Side-chain swaps in an antibody Fv against an Ekhidna DUF4296 protein

A glutamate stood out from a helix of our target, the DUF4296 domain-containing protein from Ekhidna, and the starting antibody's light chain had it ringed with polar side chains.

The target sequence: MRSIFLTVLVIVCSCTGSNVPEDLINREKMVKVMTEIHLLESKISNLYLADGDSIQVVYDHYEKLLFQDLGITQDQYERSFNYYVDNPNEFEKIYTTVVDSLMEKEKRFK

The starting Fv: VH: QVQLVQSGSEVKKPGASVKVSCKASGYSSRQAFISWVRQAPGQGLEWMGWILFGSTNTKYGNNLQGRVTVTTDTSTATAYMEVRSLTSDDTAVYYCARNAVPPPFDWFDVWGQGTLVTVSS VL: DVVMTQSPLSLPVTLGQPASISCRSSQSLLSDNGNNYLNWFQQRPGQSPRRLIYKASERDSGVPDRFSGSGSGTTFTLKISRVEAEDVGIYYCMQTFNGPLTFGQGTKVEIK

In silico complex, binder last:
Amino acid sequence: MRSIFLTVLVIVCSCTGSNVPEDLINREKMVKVMTEIHLLESKISNLYLADGDSIQVVYDHYEKLLFQDLGITQDQYERSFNYYVDNPNEFEKIYTTVVDSLMEKEKRFK
Amino acid sequence: QVQLVQSGSEVKKPGASVKVSCKASGYSSRQAFISWVRQAPGQGLEWMGWILFGSTNTKYGNNLQGRVTVTTDTSTATAYMEVRSLTSDDTAVYYCARNAVPPPFDWFDVWGQGTLVTVSS
Amino acid sequence: DVVMTQSPLSLPVTLGQPASISCRSSQSLLSDNGNNYLNWFQQRPGQSPRRLIYKASERDSGVPDRFSGSGSGTTFTLKISRVEAEDVGIYYCMQTFNGPLTFGQGTKVEIK
């Protein structure tokens, strides 16, 4: 009398930690986020301030407000940015759209 | 326009460390990459690594064997590069360079003046 | 790492004559959108490097039009249509597309 042994293969995926952030900002939203960040940088760079340390403090303040308005965190943005930088063909598609948006806005404001 | 001003030249003994500063003036952004590039006497350019300003996101060249650390200080708009365990092969001019846009785009539009590091016994 | 190979390494030229420098990449620098991420730098004696060309063929602001870049994929060329005395120096290609940033060995341009 022999019992049938069912061998259950347990696949332990030690790779469930991933190179892709769980909260990755998708391509469409990343275009919007990066466009807004560049516009903020342009506005801050046009301010007369005593030194670069003052500019950085002002930038950091408004960047935090911008992230709140966009519904993202600084850490989420940085992780998403790092992912896209490491994927140049995908990042090229994002950044080309960002540059096109910025050039269009520059023409309107001139 | 951004200008990069580096710390002065240094003379070090083998086994010591050196830390070079690179201060951005004008304006800076959190999307700026600061790279470090060195040039041994009579030799070409060697990329050492980059840092995204205001973050811990770094990448290093494969030939540096973990001896290089790059950092930034956002309160002073300054980037730093430290080379540990110096040998005479580390004698070089060390440049910082900035790109206002992320890789792969339009790299190294602004360079510092260079810092000579001499390693001798 | 992507290997960048420049030719020639030494280029003596006659003032007012053209000069041509080749750069070859061990991997393609051509993106899905058709851009080539290859830069050219000039280093005059005793100076920091200066960017001349980006995206293989785009001249940087303030760079004289006697400098031009061309090429695609793995093979690129920098041309100086009429060499001037101020063009003496070392010229480097650099790629930014694949892995760690890498430079060519440099081409020394000098007036003979």

The structures and outcomes here were all computed, with no measured affinity behind them. Antibody residues are marked heavy or light and numbered sequentially along each chain, not by an antibody scheme. Each variant was built on and compared with the reference, the best design up to that point.

That glutamate was target E92, hydrogen-bonded by light S31, N33, N35 and Y37. Beside it, heavy CDR3 lay across a hydrophobic patch made of target F81, V85, P88, F91 and Y95. Farther along, heavy R30 paired with target D60 and E63.

1. Light N35R left the modelled interaction about as strong as before. In light CDR1, the asparagine's hydrogen bond to target E92 became a salt bridge. Heavy T56 and N57 picked up target E78, while heavy Q31 lost its bond to target Y77. The new charge pair brought no net benefit, and the starting design remained the reference.

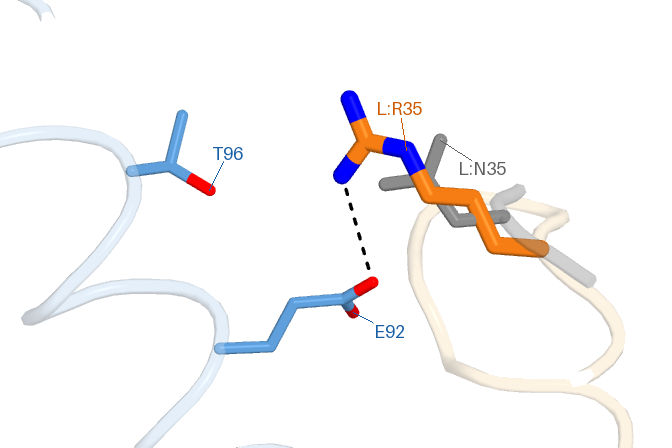
Light N35R beside target E92 and T96, with the old side chain gray, the new one orange and target residues blue. Each close-up shows one of several predicted models, with close polar atoms joined by dashes; some don't hold up in repeat predictions, and the text doesn't count them.

2. Heavy P102L was far less likely to bind, by the model. This CDR3 proline had rested against target F81, F91 and Y95, and with leucine the antibody could not be placed reliably. Leucine is hydrophobic too, so proline's compact shape or backbone restraint probably mattered.

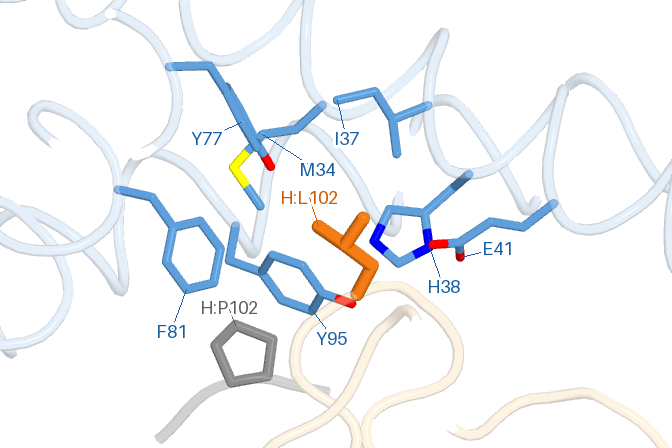
Heavy P102L, laid onto the earlier design's pose, with target M34, I37, H38, E41, Y77, F81 and Y95.

3. Light S31D was expected to reduce affinity sharply. The serine had hydrogen-bonded to target E92, and no dependable complex emerged after the swap. Aspartate presumably replaced a donor with a negative charge that repelled the glutamate.

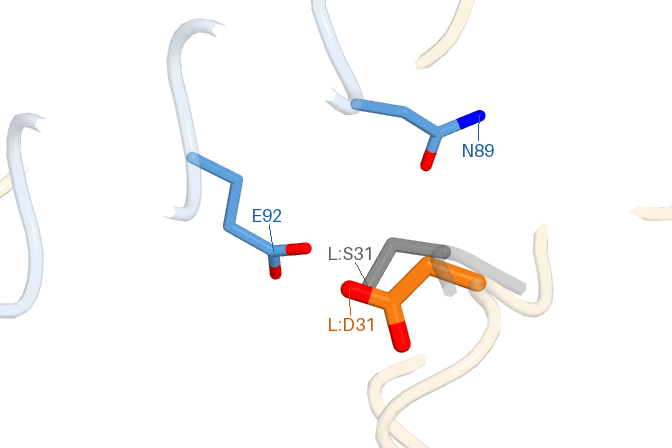
Light S31D, overlaid on the earlier design's pose, with target N89 and E92.

4. With heavy P102V, the modelled interaction got much weaker. The fit against target F81, F91 and Y95 gave way to an uncertain pose. Valine is smaller than leucine, so bulk alone seemed a poor explanation, and the proline ring itself a likelier one.

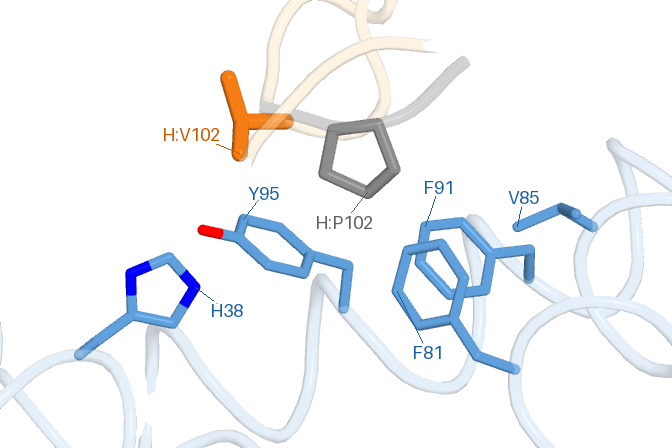
Heavy P102V among target H38, F81, V85, F91 and Y95.

5. Heavy G54K came out about level by the score. The CDR2 glycine had only grazed target E78, whereas lysine formed a salt bridge with target D60. The pose moved, bringing heavy Y27 against target Q56 but parting heavy P104 from target P88 and breaking hydrogen bonds to target Y77 and N82. Gains and losses may have cancelled, and the swap was not kept.

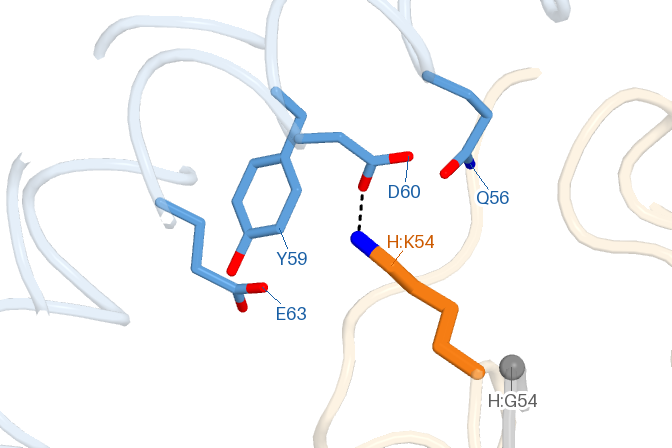
Heavy G54K with target Q56, Y59, D60 and E63.

6. Light F97Q was far inferior by the score. The phenylalanine in light CDR3 had lain against target P88, and glutamine left the docking unresolved. Aromatic faces pack well against proline rings, a fit that a flexible polar amide probably could not supply.

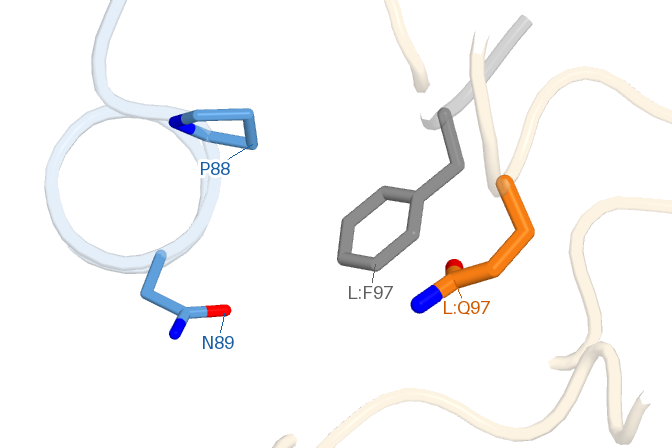
Light F97Q next to target P88 and N89.

7. Heavy Q31S made little difference to expected affinity. The CDR1 glutamine had packed against target I37 and H38 and hydrogen-bonded to target H38 and Y77. Serine merely brushed that surface, and heavy N57 also lost its bond to target N82. Even this well-connected residue seemed dispensable, though the reference retained it.

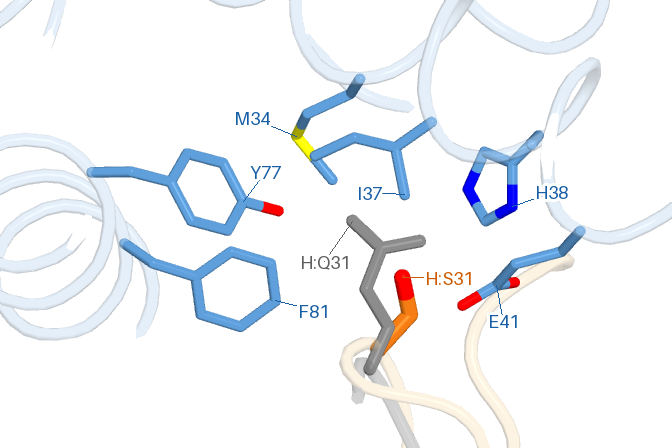
Heavy Q31S facing target M34, I37, H38, E41, Y77 and F81.

8. Light Y37H was about as likely to bind as the reference, by the model. Histidine kept the tyrosine's hydrogen bond to target E92 without the packing, and light F97 gained contact with target N89. A smaller ring with a donor apparently sufficed, but the swap was not carried forward.

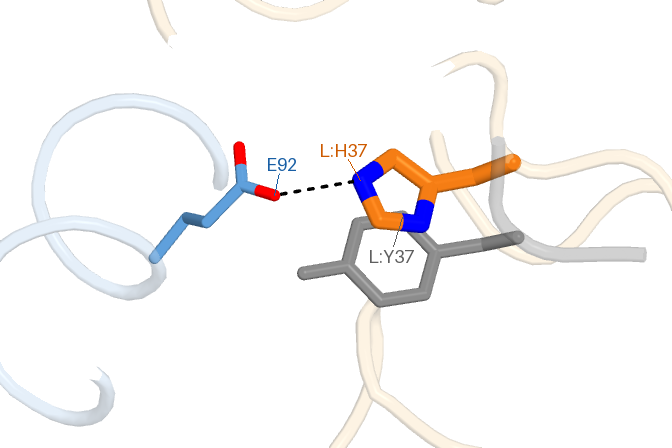
Light Y37H beside target E92.

9. Light F97I weakened the modelled interaction. Where the ring had covered target P88, isoleucine gave no trustworthy arrangement. The setback was smaller than with glutamine, suggesting that hydrophobicity supplied part of what this position needed and the flat ring supplied more.

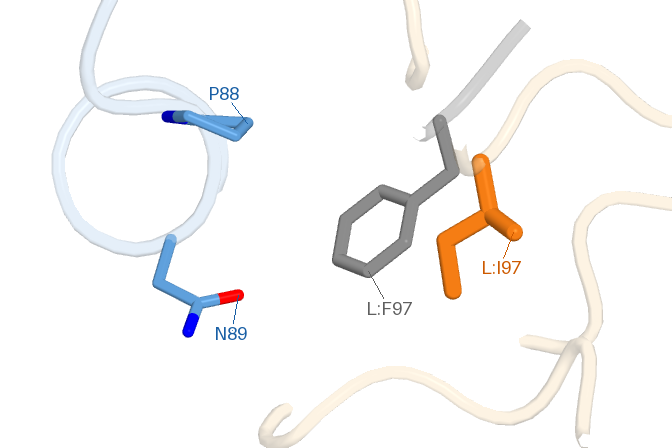
Light F97I with target P88 and N89.

10. Light Y37N made binding much less likely, by the model. The tyrosine's bond and packing at target E92 gave way to a complex too uncertain to read. Asparagine can donate a hydrogen bond too, but it probably lacked the reach or ring surface of tyrosine and histidine.

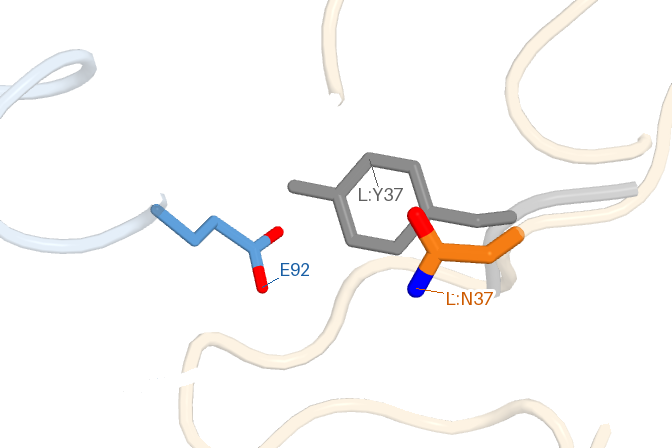
Light Y37N and target E92.

11. Light N33L was expected to enhance affinity. The asparagine's hydrogen bond to target E92 disappeared, but leucine packed against both target E92 and K93, and neighbouring light D32 gained a salt bridge to that lysine. Charged side chains have hydrocarbon stems, and covering them may have helped, as may the new ion pair. This variant became the reference.

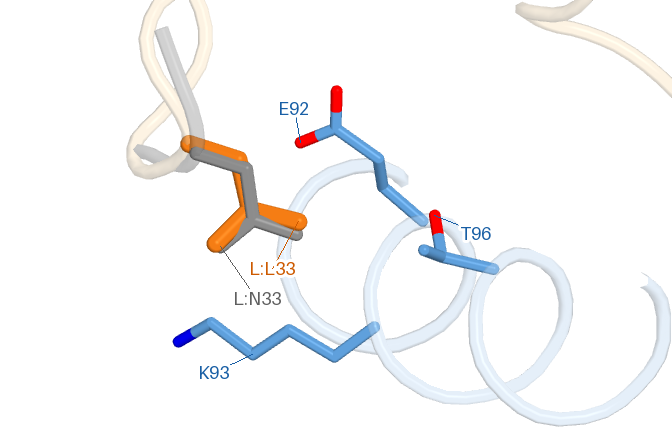
Light N33L alongside target E92, K93 and T96.

12. With heavy S55R, the modelled interaction got stronger. The CDR2 serine had sat against target E78. Arginine instead formed a salt bridge with target E63, hydrogen-bonded to target Y59 and lay against target Y77. Heavy R30 gave up target E63 and gained hydrogen bonds to target Q56 and, through backbone, E41. A long, positive side chain seemed to suit this acidic and aromatic surface, though the rearrangement may have contributed. The swap joined light N33L in the reference.

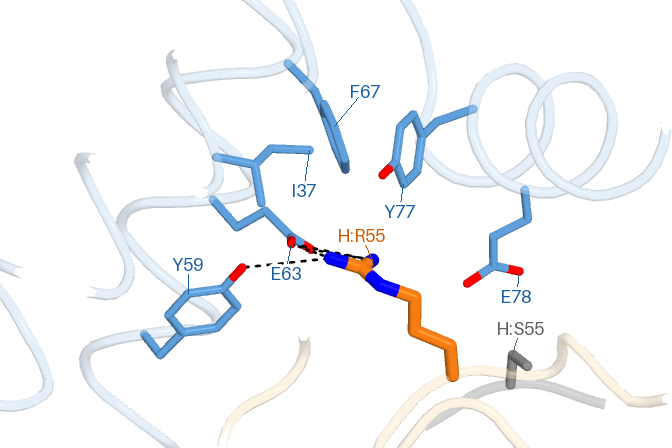
Heavy S55R with target I37, Y59, E63, F67, Y77 and E78.

13. Heavy N57K proved inferior by the score. In the reference, this CDR2 asparagine hydrogen-bonded to target N82 and the backbone of target E78, while lysine only leaned on N82. Heavy T56 lost its bond to target E78 and heavy R55 left target Y77, although heavy P103 gained target V85. The short amide had probably helped seat the loop, and it stayed.

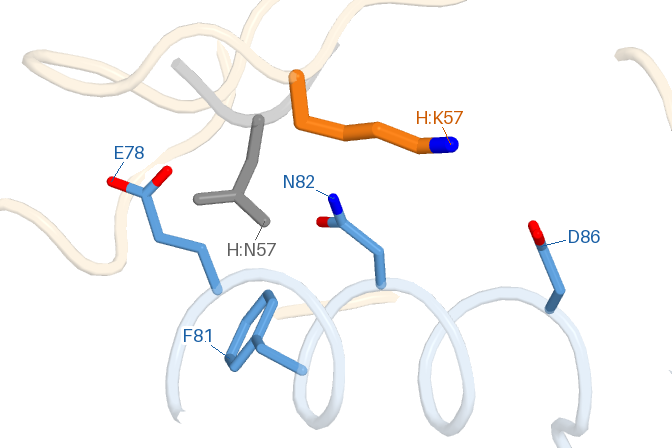
Heavy N57K near target E78, F81, N82 and D86.

14. Heavy F53Y left expected affinity essentially unchanged. Either ring at this CDR2 position only skimmed target Q56, so the added hydroxyl apparently found no useful partner. The reference stood.

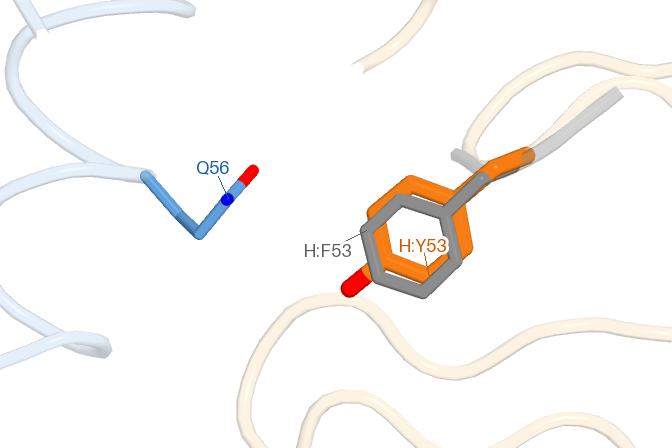
Heavy F53Y beside target Q56.

15. Light E58N was neither superior nor inferior by the score. Neither residue at this CDR2 position made lasting contact with the target, which probably explained why removing the charge did so little. It was not kept.

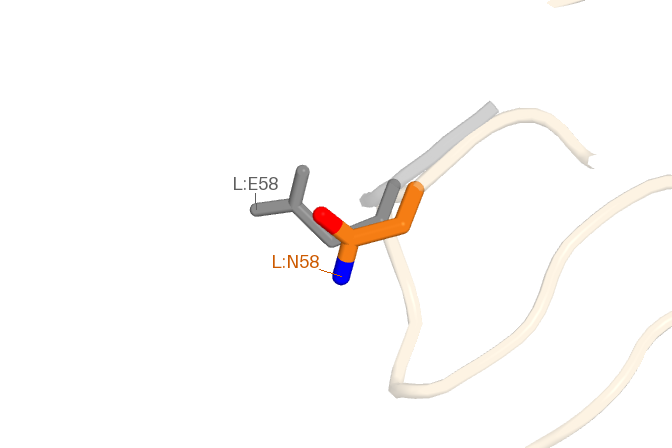
Light E58N, with no target residue near enough to draw.

16. Heavy Q31S, now on the updated reference, again left the modelled interaction about the same. Here glutamine had packed against target H38. Serine instead hydrogen-bonded to target E41 through side chain and backbone, while heavy Y27 lost its hold on that glutamate. It looked like an even trade, and the reference was unchanged.

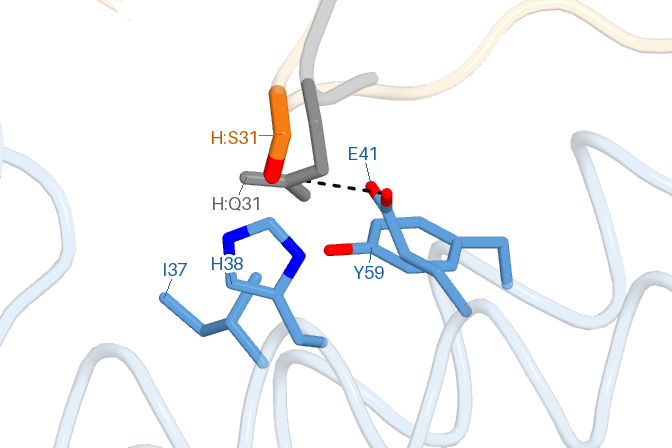
Heavy Q31S with target I37, H38, E41 and Y59.

The best design overall was light N33L + heavy S55R. By the model, it was far more likely to bind than the starting Fv, and its interface was predicted with confidence.

The final sequence: VH: QVQLVQSGSEVKKPGASVKVSCKASGYSSRQAFISWVRQAPGQGLEWMGWILFGRTNTKYGNNLQGRVTVTTDTSTATAYMEVRSLTSDDTAVYYCARNAVPPPFDWFDVWGQGTLVTVSS VL: DVVMTQSPLSLPVTLGQPASISCRSSQSLLSDLGNNYLNWFQQRPGQSPRRLIYKASERDSGVPDRFSGSGSGTTFTLKISRVEAEDVGIYYCMQTFNGPLTFGQGTKVEIK

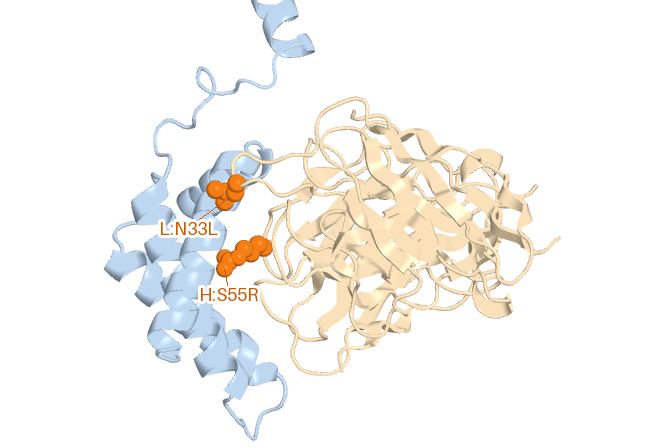
The whole final complex, with the target pale blue, the binder pale orange and the side chains from light N33L + heavy S55R as orange spheres.

So what did this target want? On its hydrophobic patch, the predictions favored rings: heavy P102 against target F91 and Y95, and light F97 against target P88. Around target E92 they favored a small donor at light 31 and a hydrogen-bonding ring at light 37, with leucine at light 33 extending to target K93. In heavy CDR2 they favored arginine at 55, reaching target Y59, E63 and Y77, and a short amide at 57 for target E78 and N82.

Heavy 31, 53 and 54 and light 35 and 58 tolerated the swaps tried, and a new salt bridge was no guarantee of a predicted gain. The changes to avoid, by the model, were an acid beside target E92, a short amide at light 37, lysine at heavy 57, and loss of the ring at heavy 102 or light 97.